# Design review: a minibinder against a putative enzyme related to lactoylglutathione lyase

The target is a putative enzyme related to lactoylglutathione lyase, from Actinomycetes.

Target sequence: MAHGRRFAFTKLLVGDLEAEVAFYSAVLGLVIKHRVSAGEGAEVILCATGHEEPSLVLLHRPHQARPEPGEAVLGFVVEDVEHAVRAAEGAGGVVRVAPKAVPQAGVTVAQVEDPDGHLVELLQHQ

Starting binder: MPKFLIEVKEEFKRLIKEKGAKTVLEAAKILWKIQERRGLSFEQYKKVYEELGNFDKIQEILKEVN

Backbone model:
């Protein structure tokens, strides 16, 4: 099989695991695929309904500071970017860039921070 | 509605009131803990999301309780 590679997951180190799970579930519809507890650490594996991969892995390590935000940006396609921005703000996020049309790409794009300050870009196709 | 979903919804509403949760984030944290304690399957998590756990549904429930 020459096709043994796939993009399986992204892993985020988070400071508040409960808030992060709540945000991605309530705002972006990710569901819990699996939970892992080991020692003092814990992680939750989220995926979209109907697509187990790629997954978003949220990892909490109680003695490790989370990385500084801004080095990577998660992207989600949503049906209604205005609604998703309002939902993100209502679920503990912060709006960084209000929805703005990008005509040459055929999308409307917004950017928010999740509760931990990780950058999330939201895209709506036109 | 499946029995487990009725039970989760009733516990969710009770804990929202008991803990004084007012925001979607606060409520969503409560719902996650309920699901974790009950040991729900992947299919049950999907059903809870559809009926209780998305932003719009949580807002509706917060209005009902408050």
């Amino acid at each position: 099989m020459a096709h043994g590679r796939r993009f399986a997951f992204t892993k985020l180190l988070v400071g508040d695991l409960e808030a992060e799970v709540a945000f991605y579930s309530a705002v972006l519809g990710l569901v819990i695929k699996h939970r892992v507890s080991a020692g003092e650490g814990a992680e939750v594996i989220l995926c979209a309904t109907g697509h187990e991969e790629p997954s978003l892995v949220l990892l909490h390590r109680p003695h490790q500071a989370r990385p500084e935000p801004g080095e990577a940006v998660l992207g989600f396609v949503v049906e209604d970017v205005e609604h998703a921005v309002r939902a993100a703000e209502g679920a503990g996020g912060v709006v960084r860039v209000a929805p703005k049309a990008v005509p040459q790409a055929g999308v409307t794009v917004a950017q928010v921070e999740d509760p931990d300050g990780h950058l999330v870009e939201l895209l709506q196709h036109q | 509605m499946p029995k487990f979903l009725i039970e989760v919804k009733e516990e969710f509403k009770r804990l929202i009131k008991e803990k004084g949760a007012k925001t979607v984030l606060e409520a969503a944290k409560i719902l996650w803990k309920i699901q974790e304690r009950r040991g729900l399957s992947f299919e049950q998590y999907k059903k809870v999301y559809e009926e209780l756990g998305n932003f719009d549904k949580i807002q509706e429930i917060l209005k009902e309780v408050n």

All structures and changes in binding here come from computation, not measurement.

## Helix 2 and the target's alanines

The first mutant carries Ala28→Ile in binder helix 2, where the alanine rests on the target's Ala22. By the model's reckoning, it is a weaker binder than the starting design. It cannot be placed reliably on the target, perhaps because a branched side chain needs more room than this spot offers.

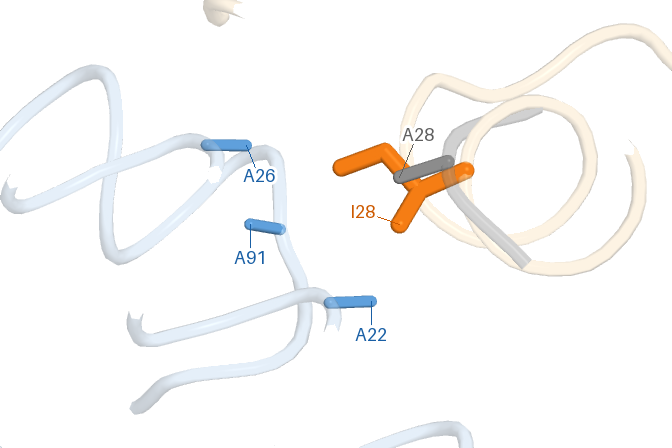
Ala28→Ile, with the old side chain in gray, the new in orange, and target residues Ala22, Ala26 and Ala91 in blue. Each close-up shows one of several predicted models, with close polar atoms joined by dashes; the text follows the consensus of the predictions, so the two can differ.

Leu25→Val shortens a helix 2 side chain that touches the target's Ala19 and Ala91. The predicted effect on binding is unfavorable. Valine reaches only Ala91, so it seems too short to span the pair. Elsewhere, binder Tyr45 picks up target Val31, while binder Phe42 loses target Ile32 and Lys33.

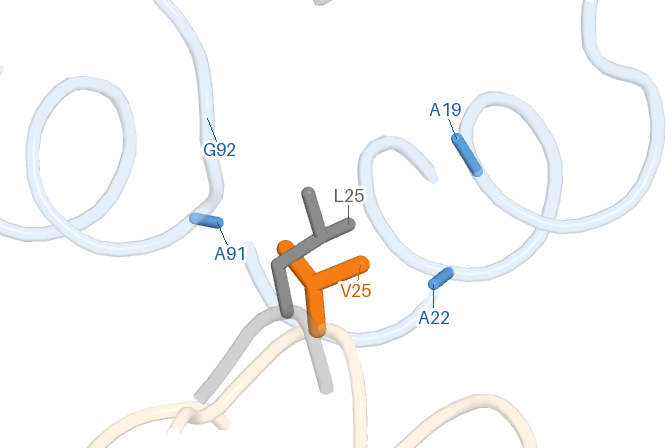
Leu25→Val beside target Ala19, Ala22, Ala91 and Gly92.

Val24→Asn puts an amide where helix 2 grazes the target's Ala26, Gly90 and Ala91. Compared with the best design so far, it produces much looser predicted binding. No dependable bound arrangement emerges. The amide may shed water here without finding a hydrogen-bond partner.

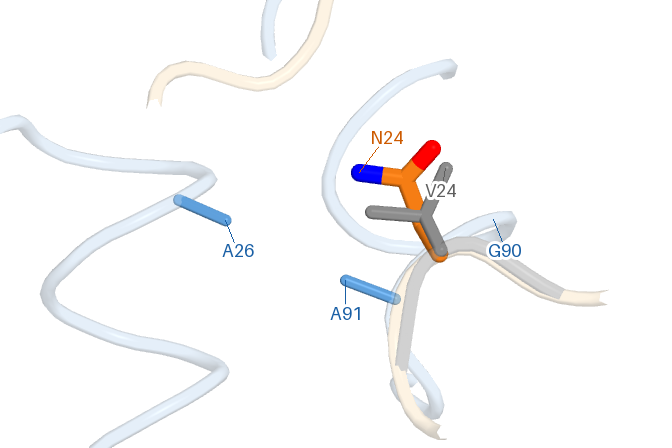
Val24→Asn laid onto the earlier design's pose, with target Ala26, Gly90 and Ala91.

## Around the target's Ile32, Arg35 and Glu18

Tyr45→Met replaces a helix 3 tyrosine that lies against target Ile32 and hydrogen-bonds to target Arg35. Modelled binding is on par with that of the best design so far, and the swap is not kept. Methionine touches target Val31 and Ile32, possibly offsetting the lost bond. Binder Trp32 also gains target Val44, while binder Lys29 loses its salt bridge to target Asp16.

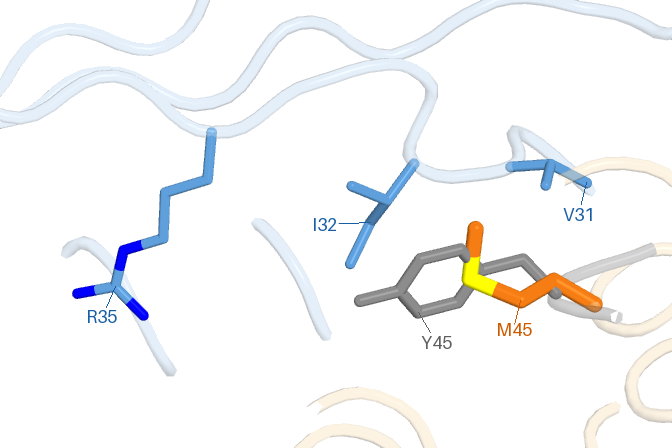
Tyr45→Met with target Val31, Ile32 and Arg35.

Glu36→Gln removes the charge from a helix 2 residue that leans on target Arg35. The swap produces no net change in computed binding and is set aside. Glutamine keeps the contact, and binder Trp32 gains target Val44. The negative charge appears dispensable.

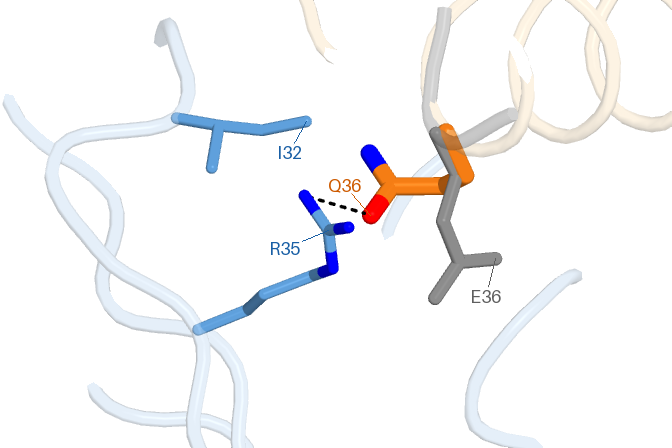
Glu36→Gln near target Ile32 and Arg35.

Glu36→Arg reverses that same charge beside target Arg35. With the best design so far as the baseline, it lowers predicted affinity. The mutant's placement is uncertain, though repulsion between the two arginines is a plausible cause.

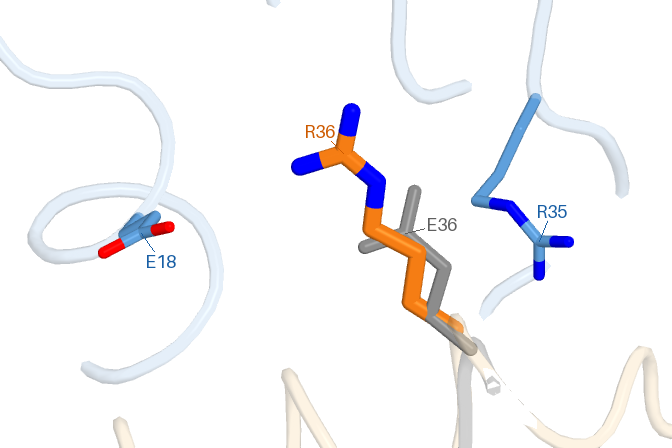
Glu36→Arg with target Glu18 and Arg35.

Lys33→Arg alters the helix 2 residue that forms a salt bridge with target Glu18. The model rates this mutant as good a binder as the best design so far, so lysine stays. Arginine preserves the bridge and adds packing against Glu18, suggesting that either positive side chain serves.

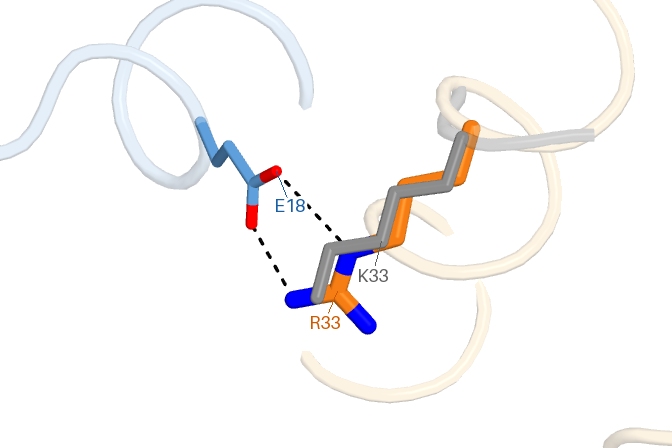
Lys33→Arg beside target Glu18.

Tyr45→Asn puts a small amide in place of the ring that meets target Ile32 and Arg35. The computed effect on binding is favorable, and the swap is carried forward. Asparagine gives up those contacts and hydrogen-bonds to the backbone of Ile32, which likely helps by satisfying an exposed polar group on that strand.

Other shifts may contribute. Binder Trp32 gains target Leu17, binder Phe42 gains target Glu52, and binder Lys46 bonds to the backbone of target Thr49. Binder Lys29 and Tyr49 lose target Asp16 and Ser25, respectively.

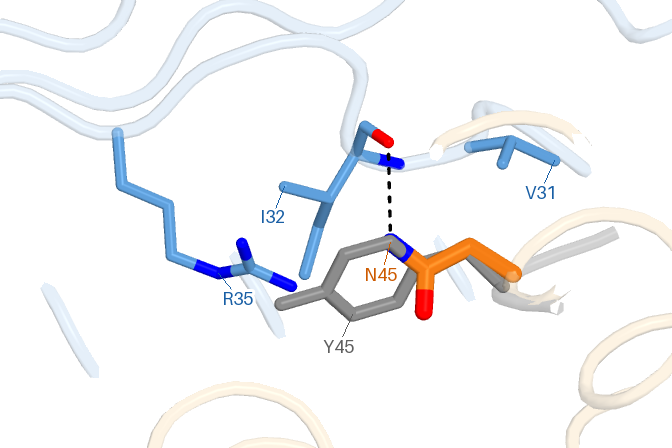
Tyr45→Asn with target Val31, Ile32 and Arg35.

## Beside the target's Ala26 and Thr49

Val24→Arg brings a long, charged side chain to valine's light contact with target Ala26, Gly90 and Ala91. Against the best design so far, now carrying Asn45, it produces far looser modelled binding. The model settles on no convincing complex. This nonpolar patch probably accommodates neither the bulk nor the charge.

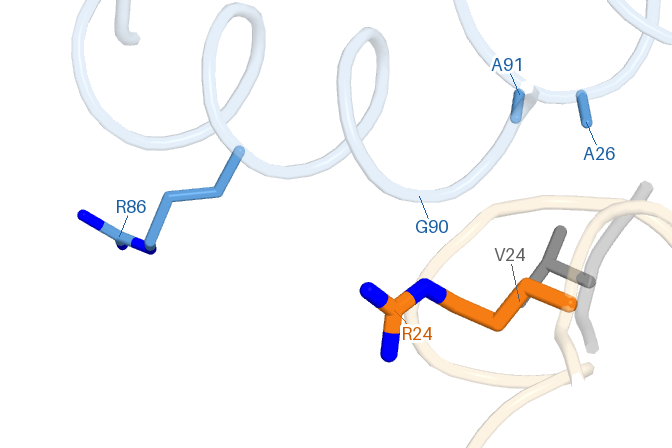
Val24→Arg near target Ala26, Arg86, Gly90 and Ala91.

Lys46→Ser trims a helix 3 lysine that touches target Val31 and Thr49 and bonds to the latter's backbone. Predicted binding matches that of the best design so far, which keeps its lysine. Serine retains only the packing with Thr49, and binder Phe42 loses target Glu52, so the missing contacts seem to matter little.

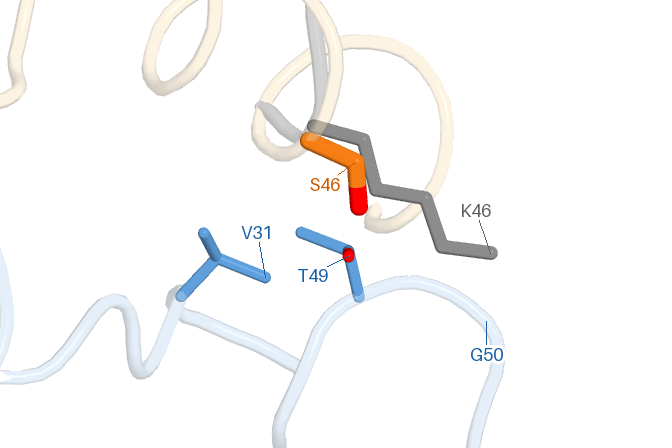
Lys46→Ser with target Val31, Thr49 and Gly50.

Gly53→Val adds a side chain where helix 3 just brushes target Ser25 and Ala26. Introduced into the best design so far, it produces a large loss in predicted binding. Valine presses on Ser25, binder Phe42 loses target Glu52, and binder Lys46 loses its bond to target Thr49. The added bulk may wedge the helix out of position.

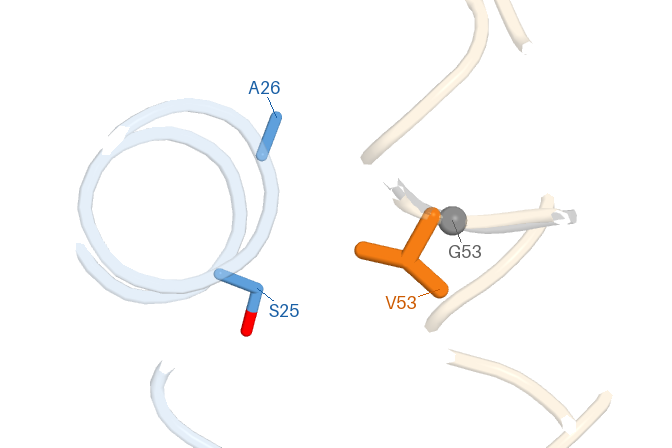
Gly53→Val beside target Ser25 and Ala26.

## Along the face of helix 2

Trp32→Asn removes a large ring that touches target Leu17, Glu18, Val21 and Ile32. Relative to the best design so far, it raises predicted affinity and is carried forward. Asparagine touches only Ile32, and binder Lys46 loses its bond to the backbone of target Thr49. These contacts do not explain the gain, though the tryptophan may have crowded the interface.

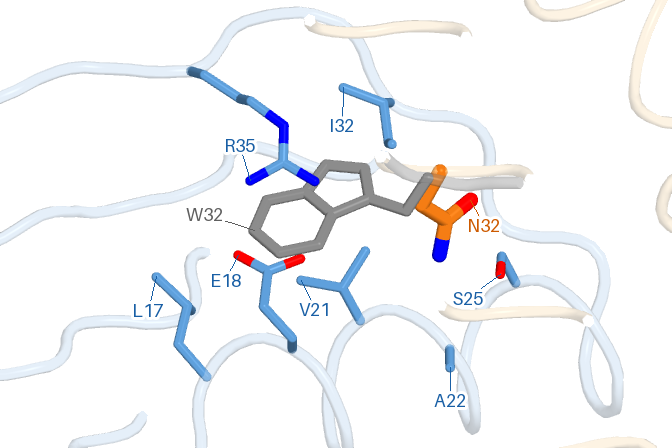
Trp32→Asn among target Leu17, Glu18, Val21, Ala22, Ser25, Ile32 and Arg35.

Glu36→Trp replaces a glutamate that now both rests on target Arg35 and forms a salt bridge with it. By the model's estimate, the mutant binds about as well as the best design so far, and it is not adopted. Tryptophan lies against Arg35, binder Lys46 regains its bond to target Thr49, and binder Tyr49 regains target Ser25. Packing may stand in for the charge pair.

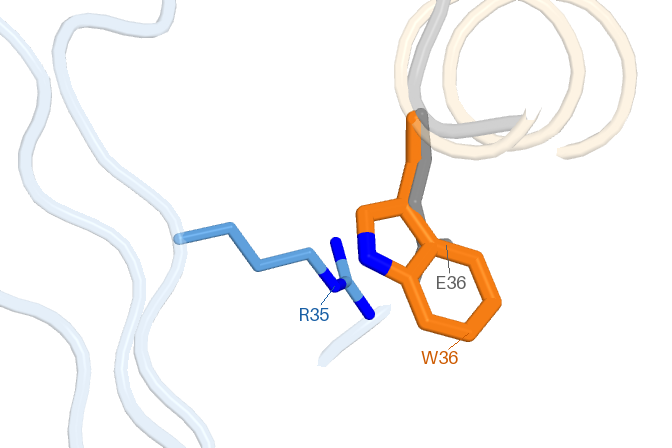
Glu36→Trp beside target Arg35.

Leu25→Trp enlarges the residue spanning target Ala19 and Ala91. The expected effect on binding is strongly unfavorable. Tryptophan touches the same alanines, so the contacts alone give no explanation. Taken with the valine result, this suggests a site sized for leucine.

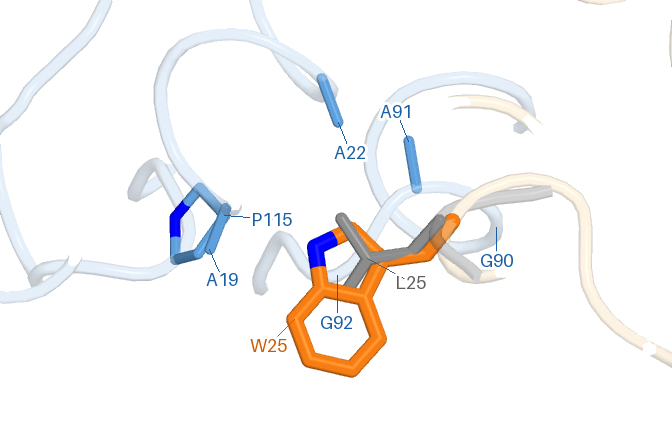
Leu25→Trp with target Ala19, Ala22, Gly90, Ala91, Gly92 and Pro115.

## The target's exposed backbone and the Gly90 patch

Phe55→Ile changes a helix 4 residue that covers target Ala87 and Gly90 and shares a backbone-to-backbone hydrogen bond with target Ala26. Compared with the best design so far, it gives looser computed binding. Isoleucine keeps the bond and Ala87 but misses Gly90. A flat ring probably covers the surface at that glycine better.

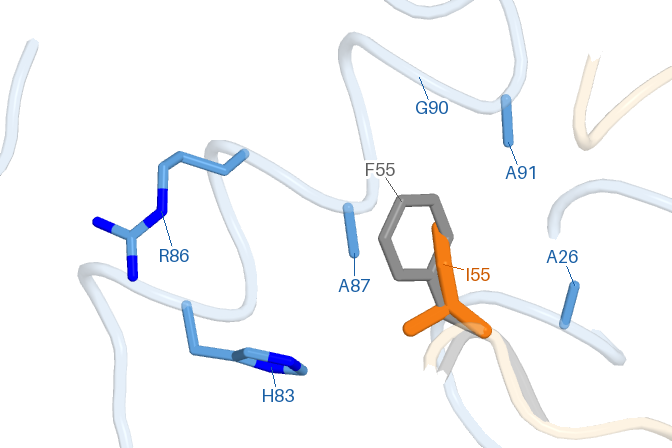
Phe55→Ile among target Ala26, His83, Arg86, Ala87, Gly90 and Ala91.

Tyr49→Gln replaces a helix 3 ring that now sits on target Gly29 and Val31. Predicted binding is far better than that of the best design so far, and the swap is kept. Glutamine holds both contacts and adds a hydrogen bond to the backbone of target Ser25. Its flexible amide likely reaches a partner that the rigid tyrosine cannot.

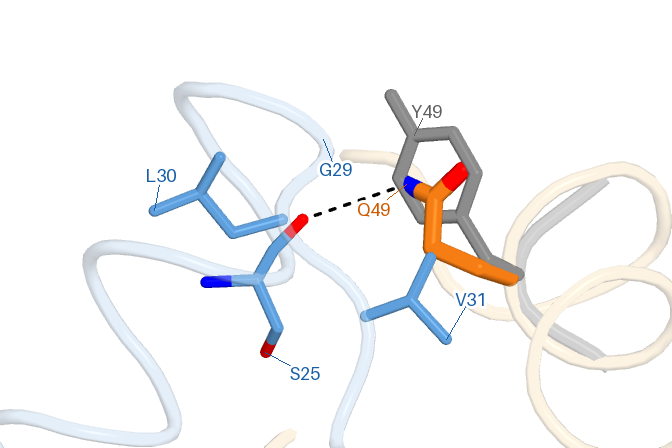
Tyr49→Gln with target Ser25, Gly29, Leu30 and Val31.

Asn45→Val exchanges the amide bonded to the backbone of target Ile32 for a nonpolar branch. In the best design so far, it produces a loss in modelled binding. Valine touches target Val31, but its side chain cannot hydrogen-bond, supporting the idea that this bond is asparagine's advantage.

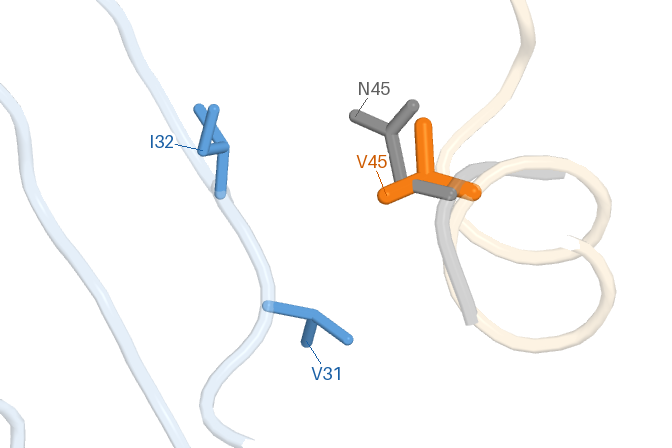
Asn45→Val beside target Val31 and Ile32.

Val24→Gln places a longer, polar side chain where valine skims target Ala26, Gly90 and Ala91. It lowers predicted affinity relative to the best design so far. Glutamine settles against Gly90 and Ala91, but binder Leu25 loses target Ala91 and binder Phe42 loses target Ile32. Together, the swaps here suggest that a compact, nonpolar residue fits best.

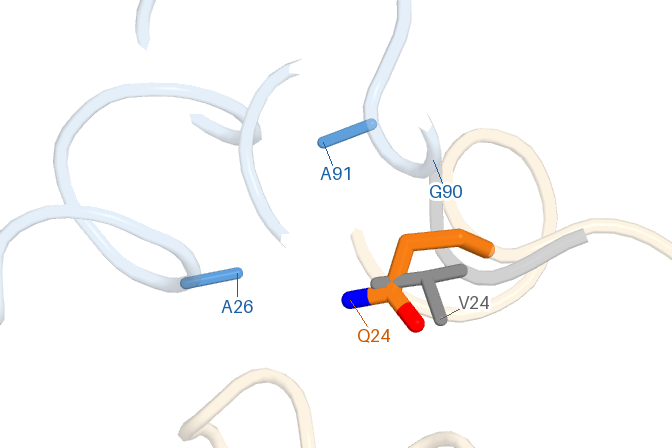
Val24→Gln near target Ala26, Gly90 and Ala91.

## The interface as a whole

The best design overall combines Tyr45→Asn, Trp32→Asn and Tyr49→Gln, and is predicted to bind far better than the starting design, with a confidently modelled interface.

Final binder: MPKFLIEVKEEFKRLIKEKGAKTVLEAAKILNKIQERRGLSFEQNKKVQEELGNFDKIQEILKEVN

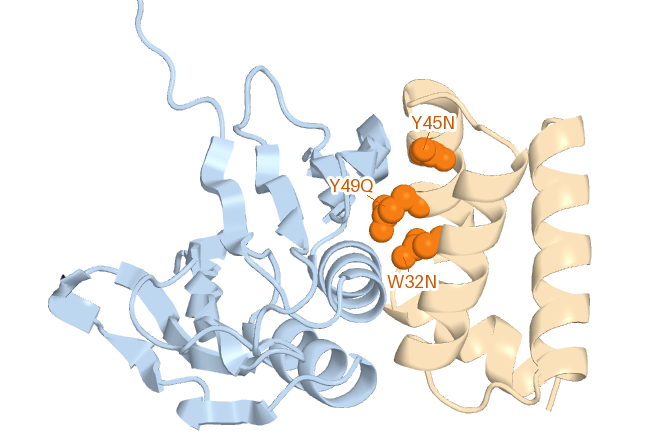
The final complex, with the target in pale blue, the binder in pale orange and side chains that differ from the start as orange spheres.

The predictions favor helix 3 amides that reach the target's backbone: binder Asn45 to target Ile32, and binder Gln49 to target Ser25. They also prefer asparagine to tryptophan at binder position 32, for unclear reasons.

Nonpolar contacts are favored when closely sized, with binder Leu25 across target Ala19 and Ala91, and binder Phe55 over target Ala87 and Gly90. Binder Lys29, Phe42 and Asp56 also sit in the modelled interface, but their preferences are untested. There is more freedom at binder position 33 (lysine or arginine), 46 (lysine or serine) and 36 (glutamate, glutamine or tryptophan).

The predictions argue against arginine at binder position 36, polar or charged replacements for binder Val24, and branched side chains in place of binder Ala28 or Gly53, where the target seems to leave little room.